Scientist: An aromatic phenylalanine sits on a strand of our target, glycine cleavage system H protein from Carnobacteriaceae, where a nanobody is modelled to bind.

The target sequence is MTEKKRYYTEEHEWVEIIEGNTARVGITEHAQEQLGDIVFVDYTSDLQEVAVGDDIVTVESVKSVSDVYAPVSGTVTKQNEQLADAPETVNVSAMDQGWMIEMEISDPSELKHLMDEEAYQAFLAEEEA

The starting nanobody is QVQLVESGGGLVQAGGSLRLSCVVSGSDISRSLMGWYRQAPGKQRELVAAINSRDRTYYVDSVKGRFTISKDNAKKTVYLQMNSLKPEDTADYFCNLKEYSEGPLDVWGQGTQVTVSS

Folding the sequences together gives this model.
């Protein structure tokens, strides 16, 4: 079993380091639960270089439309093309098959500002209180 | 007041086709997420197909390749073309309008029954 390091934002995005500075980005299980049935996943046009906080994806569900933001700066190398035909993959497998972009992180020090799993769970518990 | 009226349901043999229509009054549909849902007896209402303001379309796996959602903004009408119908498509079909911007809307029609016989 390979243990992968994940980081989280207050906007309910996750970043998972795959190898070196290569990372995947998506939305958390909590985020997909709040959105409900996802019907469209729309990537920002000409998505190549991103800075922290840039819009990367717009998610449309039966309940709402939400933007997904870049959690770290870098170069986008892949978009998950499966989501064009099967956006519900995000509902079923938000933390695995439902990844949205793959990227090369340009400034790994930015990860220090993100929550680890334990901090994120505490954050979720406080929001519900 | 926004109202949605479905029509085009009925009894059809397996393998046949039906075209549902949903006429919207009291709002235009150009900026809305339009959806078709269905509900079989004793089951939860499920999304079947959706079309958004940019004419992007979504279909559940069970209907992909058989059903087509479309719309005519000028006529304020949304369509569901249902081909190669199966008995498991038997349900009440409901049209839905959602809008998320200023003054959010979530409006349902009364439904139209589709019955597919073997």
């Amino acid at each position: 079993m390979t243990e992968k390091k994940r980081y989280y934002t207050e906007e309910h995005e996750w970043v998972e380091i795959i190898e070196g500075n290569t990372a995947r980005v998506g939305i958390t299980e909590h985020a997909q639960e709040q959105l409900g049935d996802i019907v469209f996943v729309d990537y920002t046009s000409d998505l190549q270089e991103v800075a922290v906080g840039d819009d990367i994806v717009t998610v449309e569900s039966v309940k709402s439309v939400s933007d997904v933001y870049a959690p770290v700066s870098g170069t986008v190398t892949k978009q998950n093309e499966q989501l064009a035909d099967a956006p519900e993959t995000v509902n079923v497998s938000a933390m695995d098959q439902g990844w949205m972009i793959e990227m090369e992180i340009s400034d790994p020090s930015e990860l220090k500002h993100l929550m680890d799993e334990e901090a994120y769970q505490a954050f979720l518990a406080e929001e519900e209180a | 007041q926004v109202q949605l009226v479905e029509s085009g349901g009925g009894l059809v043999q397996a393998g046949g086709s039906l075209r549902l229509s949903c006429v919207v009054s009291g709002s235009d549909i150009s900026r809305s997420l339009m959806g078709w849902y269905r509900q079989a007896p004793g089951k939860q209402r499920e999304l079947v197909a959706a079309i958004n303001s940019r004419d992007r379309t979504y279909y559940v796996d069970s209907v992909k390749g058989r059903f087509t959602i479309s719309k005519d903004n000028a006529k304020k009408t949304v369509y569901l073309q249902m081909n190669s119908l199966k008995p498991e498509d038997t349900a009440d079909y409901f049209c839905n309008l959602k809008e998320y911007s200023e003054g959010p809307l979530d409006v349902w029609g009364q439904g139209t029954q589709v019955t597919v016989s073997s």

Colleague: That is the target's F40, numbering each chain sequentially rather than by an antibody scheme. Every structure and binding effect we discuss is computed, not measured.

Scientist: The first candidate is L33F, in the binder's CDR1, where leucine rests against target V39. Is it beneficial, detrimental or neutral?

Colleague: Beneficial, by prediction, so it becomes the running best. The ring reaches target V39, F40, E60 and V65, probably covering this largely hydrophobic patch more fully. The pose shifts, shedding some contacts but bringing binder framework residues Y37 and L47 against target V62.

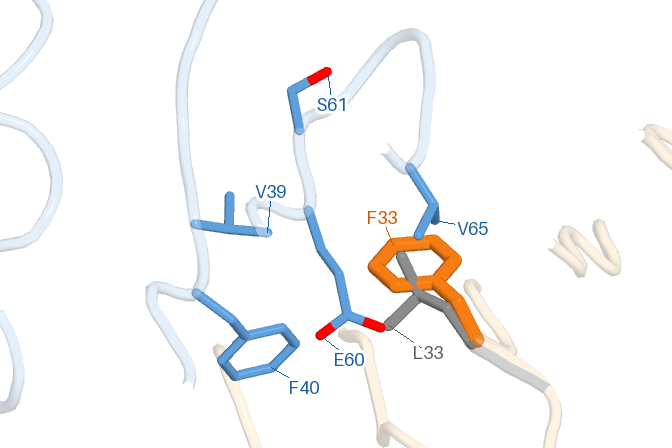
L33F beside target V39, F40, E60 and V65, with the old side chain gray, the new one orange and target residues blue. In every panel, a dashed line is a polar contact in that particular model; the text follows the consensus of the predictions, so the two can differ.

Scientist: Is F33N/Y58I favourable or unfavourable? Binder F33 covers that patch, and Y58 in CDR2 also lies on target V39 and F40.

Colleague: Strongly unfavourable in the prediction, with no reliable pose. Losing both rings plausibly strips away hydrophobic packing, though neither mutation can be singled out.

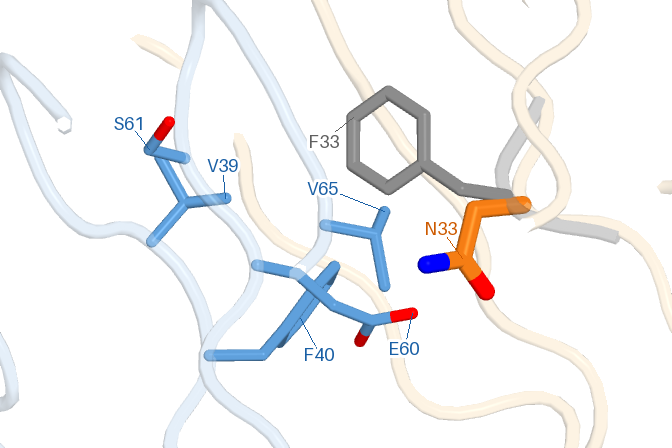
F33N overlaid on the earlier pose, near target V39, F40, E60 and V65.

Scientist: Binder S32 in CDR1 makes no consistent contact, while K98 in CDR3 lies along target K63, S64 and V65. With S32A/K98I, does the binder hold on any differently?

Colleague: Yes, it is predicted to lose much of its hold, and its placement becomes uncertain. Branched isoleucine may lack lysine's reach along that loop, but S32A could also matter.

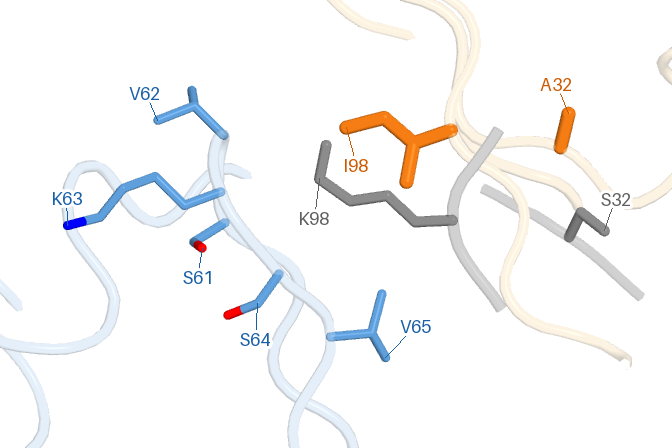
S32A/K98I with the target stretch from S61 to V65.

Scientist: In CDR2, R56 leans on target F40, forms a salt bridge with D42 and hydrogen-bonds to the A84 backbone. Binder D106 in CDR3 only grazes target K63. What consequence does R56M/D106M have?

Colleague: Predicted binding becomes much weaker. M56 keeps the F40 packing and M106 still grazes K63, but arginine's polar links disappear, as does binder N52's hydrogen bond to D42. Those losses may explain it, even though binder R54 picks up a salt bridge to D42.

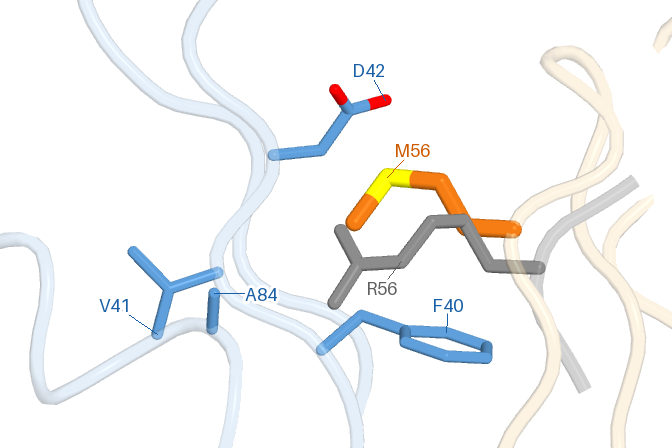
R56M beside target F40, D42 and A84.

Scientist: R54 in CDR2 contacts target D42 and hydrogen-bonds to the Y43 backbone. Y100 in CDR3 sits on target V65 and D67 and hydrogen-bonds to Y69. Relative to the running best, would R54N/Y100L raise or lower binding?

Colleague: Raise it substantially, the prediction says, and both mutations carry forward. N54 just brushes D42, while L100 settles on target V65 and S66. Leucine may fit that strand better than bulky tyrosine, though this pair alone cannot assign credit.

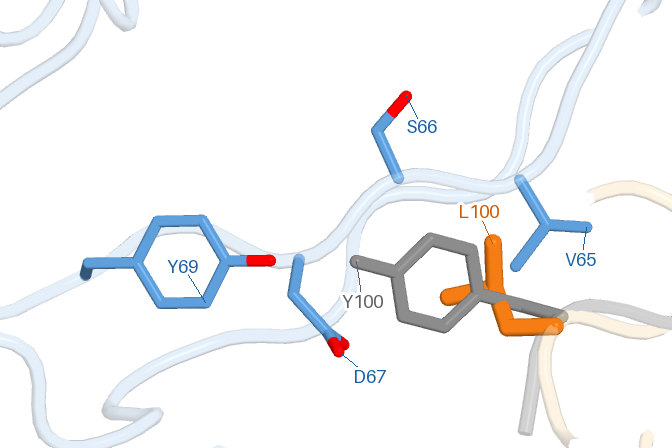
Y100L beside target V65, S66, D67 and Y69.

Scientist: N52 in CDR2 touches target F40 and hydrogen-bonds to D42 and E60, while binder Y58 covers V39 and F40. Would N52D/Y58L strengthen the grip?

Colleague: No, the modelled grip weakens sharply, and no dependable pose emerges. Aspartate would put negative charge between two target acids and remove a hydrogen-bond donor. Losing the tyrosine ring may add to the cost.

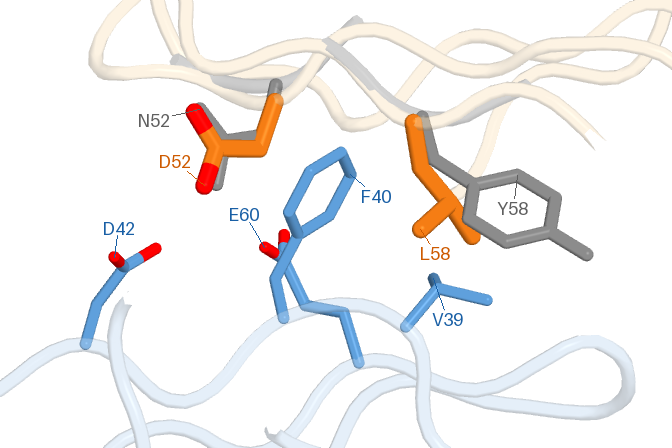
N52D/Y58L overlaid on the earlier pose, with target V39, F40, D42 and E60.

Scientist: In CDR2, T57 skims target F40, next to Y58 on V39 and F40. Which label fits T57S/Y58E: beneficial, detrimental or neutral?

Colleague: Detrimental, as computed. Both replacements keep those contacts, but binder F33 loses target V39, N52 stops packing against E60, and R56 loses its D42 salt bridge. A carboxylate on the hydrophobic patch may unsettle its neighbours.

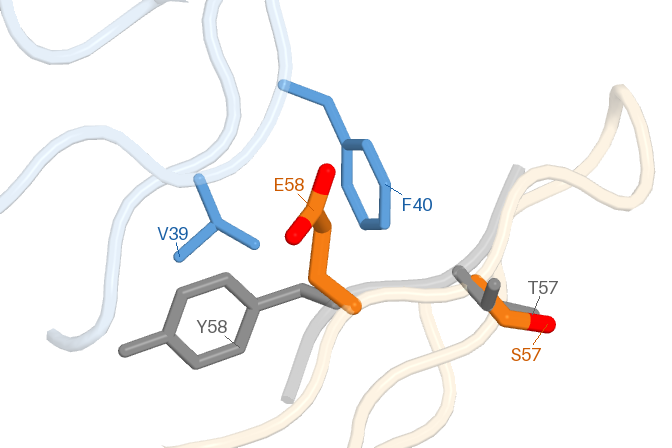
T57S/Y58E beside target V39 and F40.

Scientist: Neither R31 in CDR1 nor P104 in CDR3 steadily touches the target. Is R31K/P104L favourable or unfavourable?

Colleague: Favourable in the prediction, making it the running best. K31 stays unengaged, while L104 meets target S64 and V65, and binder F33 lets go of V65. The added leucine packing is the likelier cause, although it is not isolated.

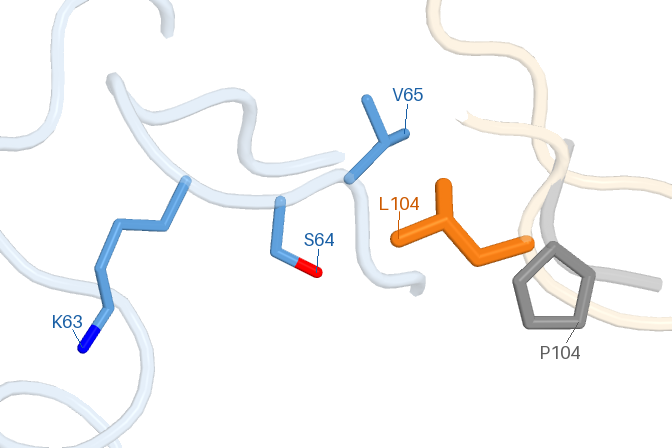
P104L beside target K63, S64 and V65.

Scientist: Binder N54 only brushes target D42. If we swap in N54K, does the hold change?

Colleague: Not really; predicted binding is about the same, so N54 stays. Lysine contacts D42 and hydrogen-bonds to the target's Y43 backbone, yet these additions bring no evident benefit.

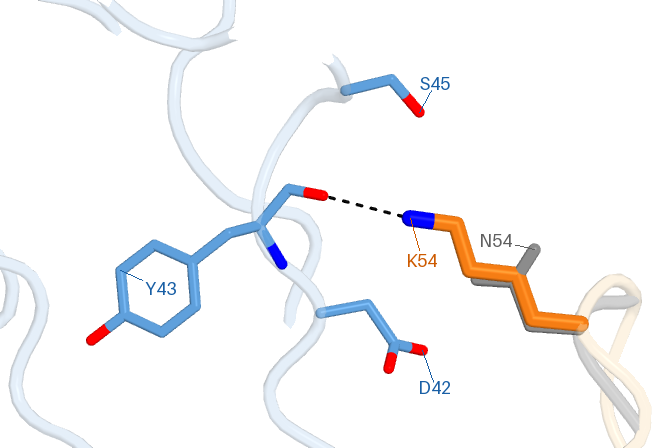
N54K beside target D42, Y43 and S45.

Scientist: What does Y58R/G103H do to binding? Binder Y58 rests on target V39 and F40, and G103 in CDR3 has no stable contact.

Colleague: Computed binding becomes far weaker. R58 keeps both contacts, adding target P87 and a salt bridge to E88, while H103 remains unengaged. Binder K98 gains a hydrogen bond to the target's V62 backbone, but binder L104 leaves S64 and V65. The new polar links apparently cannot offset losing the ring or the CDR3 packing.

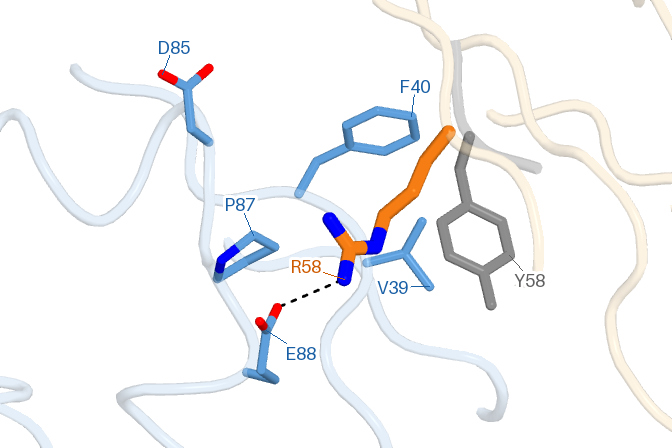
Y58R beside target V39, F40, P87 and E88.

Scientist: A50 in CDR2 sits against target F40, and binder L104 against S64 and V65. Should A50E/L104M raise or lower binding compared with the running best?

Colleague: Lower it greatly, by prediction, leaving no trustworthy pose. I suspect a large, charged glutamate fits poorly where alanine meets F40, but methionine may contribute.

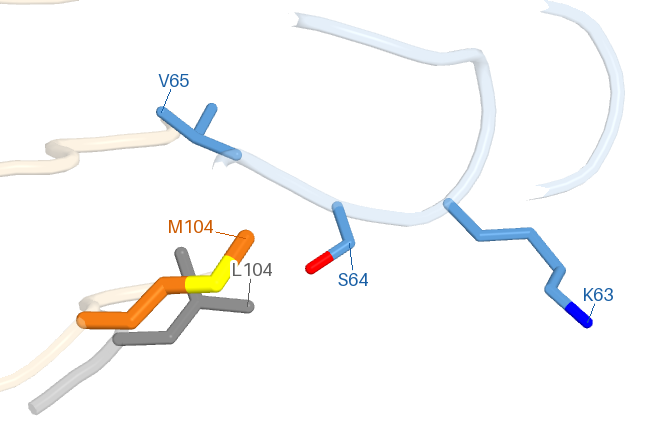
L104M overlaid on the earlier pose, near target K63, S64 and V65.

Scientist: Would Y58K/K98I tighten the grip? Binder Y58 contacts target V39 and F40, and binder K98 follows K63 through V65.

Colleague: No, the predicted grip is far weaker. The binder adopts a different pose, with K58 forming a salt bridge to target D107 and I98 touching P108 and S109. Altering both parts of the interface probably undermines the original fit.

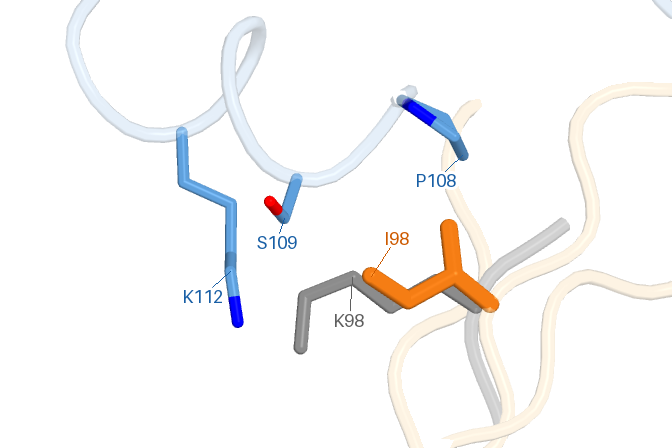
K98I near target P108, S109 and K112, with the old binder overlaid on the candidate's pose.

Scientist: Binder F33 now touches target V39, F40 and E60, while binder T57 hardly reaches F40. Is F33I/T57W beneficial, detrimental or neutral?

Colleague: Severely detrimental in the prediction, with no settled pose. Isoleucine may not replace the ring's broad surface, consistent with leucine faring worse than phenylalanine here. Tryptophan could also crowd CDR2.

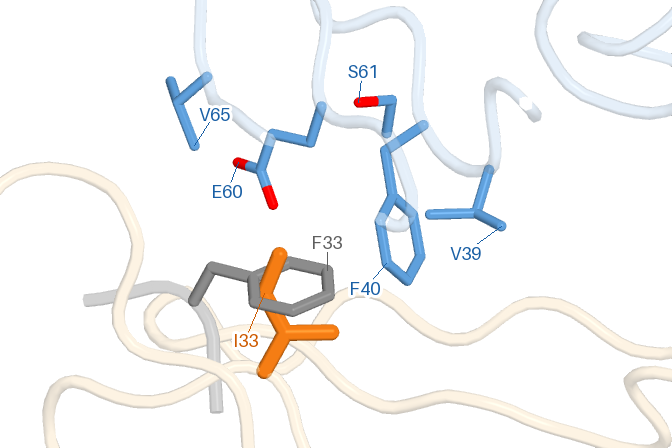
F33I with target V39, F40, E60 and V65.

Scientist: L105 in CDR3 has no lasting target contact. Would you call L105I favourable or unfavourable?

Colleague: Neither; it is predicted to be neutral and is not kept. Isoleucine finds no steady partner either, which probably explains the indifference.

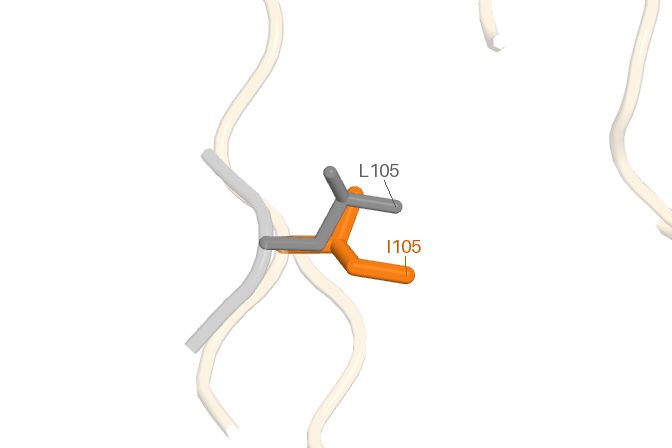
L105I, with no target residue near enough to draw.

Scientist: Binder L104 lies on target S64 and V65, and binder D106 grazes K63. Does the L104M/D106F candidate hold on any differently?

Colleague: Yes, its modelled hold is much poorer. F106 packs against K63, but M104 keeps only S64. Binder F33 trades target V39 and F40 for V65, and binder N52 loses its hydrogen bond to E60. These CDR3 mutations seem to disturb the centre of the interface.

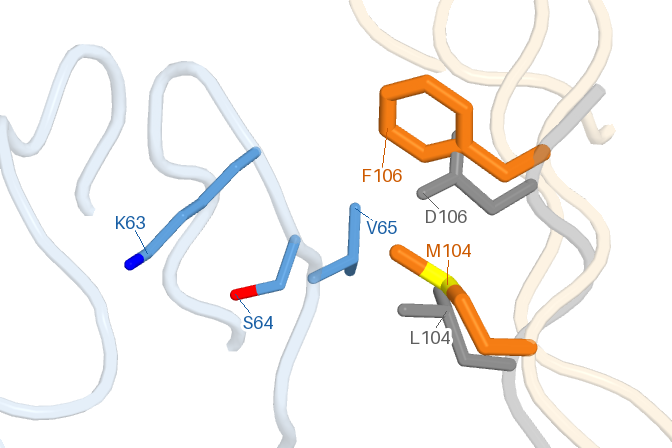
L104M/D106F beside target K63, S64 and V65.

Scientist: What follows from N54R/L105I? Binder N54 skims target D42, and L105 has no regular partner.

Colleague: Predicted binding is essentially unchanged, so the running best stands. R54 regains target D42 and the Y43 backbone hydrogen bond, while I105 stays unengaged. Since L105I alone is neutral, position 54 appears tolerant, suggesting that Y100L drives the gain from R54N/Y100L.

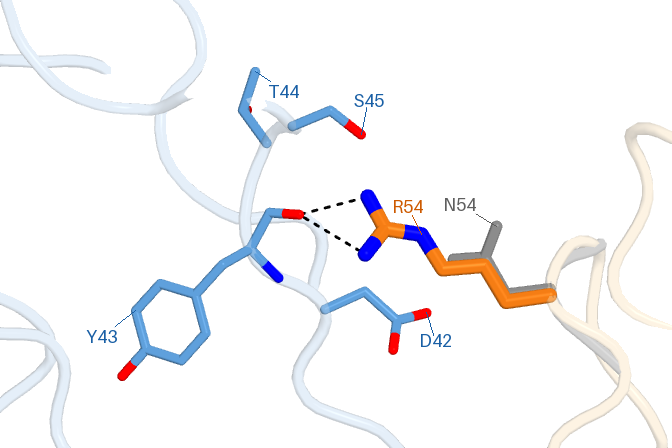
N54R beside target D42, Y43, T44 and S45.

Scientist: Which design comes out best overall?

Colleague: The one carrying R31K/L33F/R54N/Y100L/P104L, with a confidently modelled interface and much better predicted binding than the start.

Its sequence is QVQLVESGGGLVQAGGSLRLSCVVSGSDISKSFMGWYRQAPGKQRELVAAINSNDRTYYVDSVKGRFTISKDNAKKTVYLQMNSLKPEDTADYFCNLKELSEGLLDVWGQGTQVTVSS

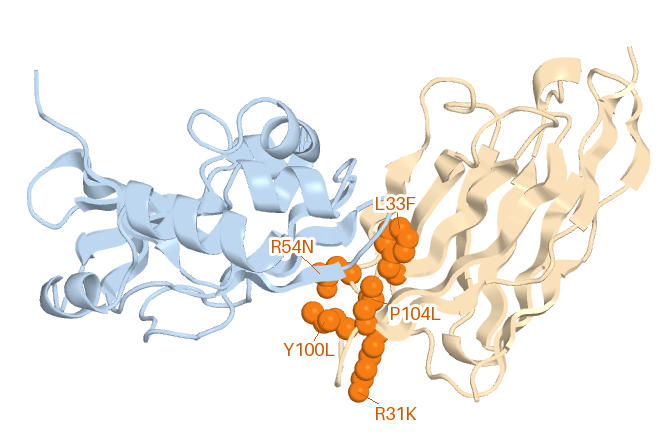
The final complex, with the target pale blue, the binder pale orange and side chains differing from the start as orange spheres.

Scientist: So what does this target want from a binder?

Colleague: The predictions favour aromatic cover over target V39 and F40, from binder F33 and Y58, with small A50 alongside. Target acids D42 and E60 suit hydrogen-bond donors: binder N52 reaches both, and positively charged R56 pairs with D42. Along target K63 to D67, the favoured binder side chains are long K98 and nonpolar L100 and L104, while framework Y37 and L47 meet target V62.

Binder positions 54 and 105 tolerate the replacements tried. The predictions argue against removing the central rings, placing acids at 50, 52 or 58, or trading established packing for a peripheral salt bridge. Those warnings come from paired mutations, so each position's share remains an inference.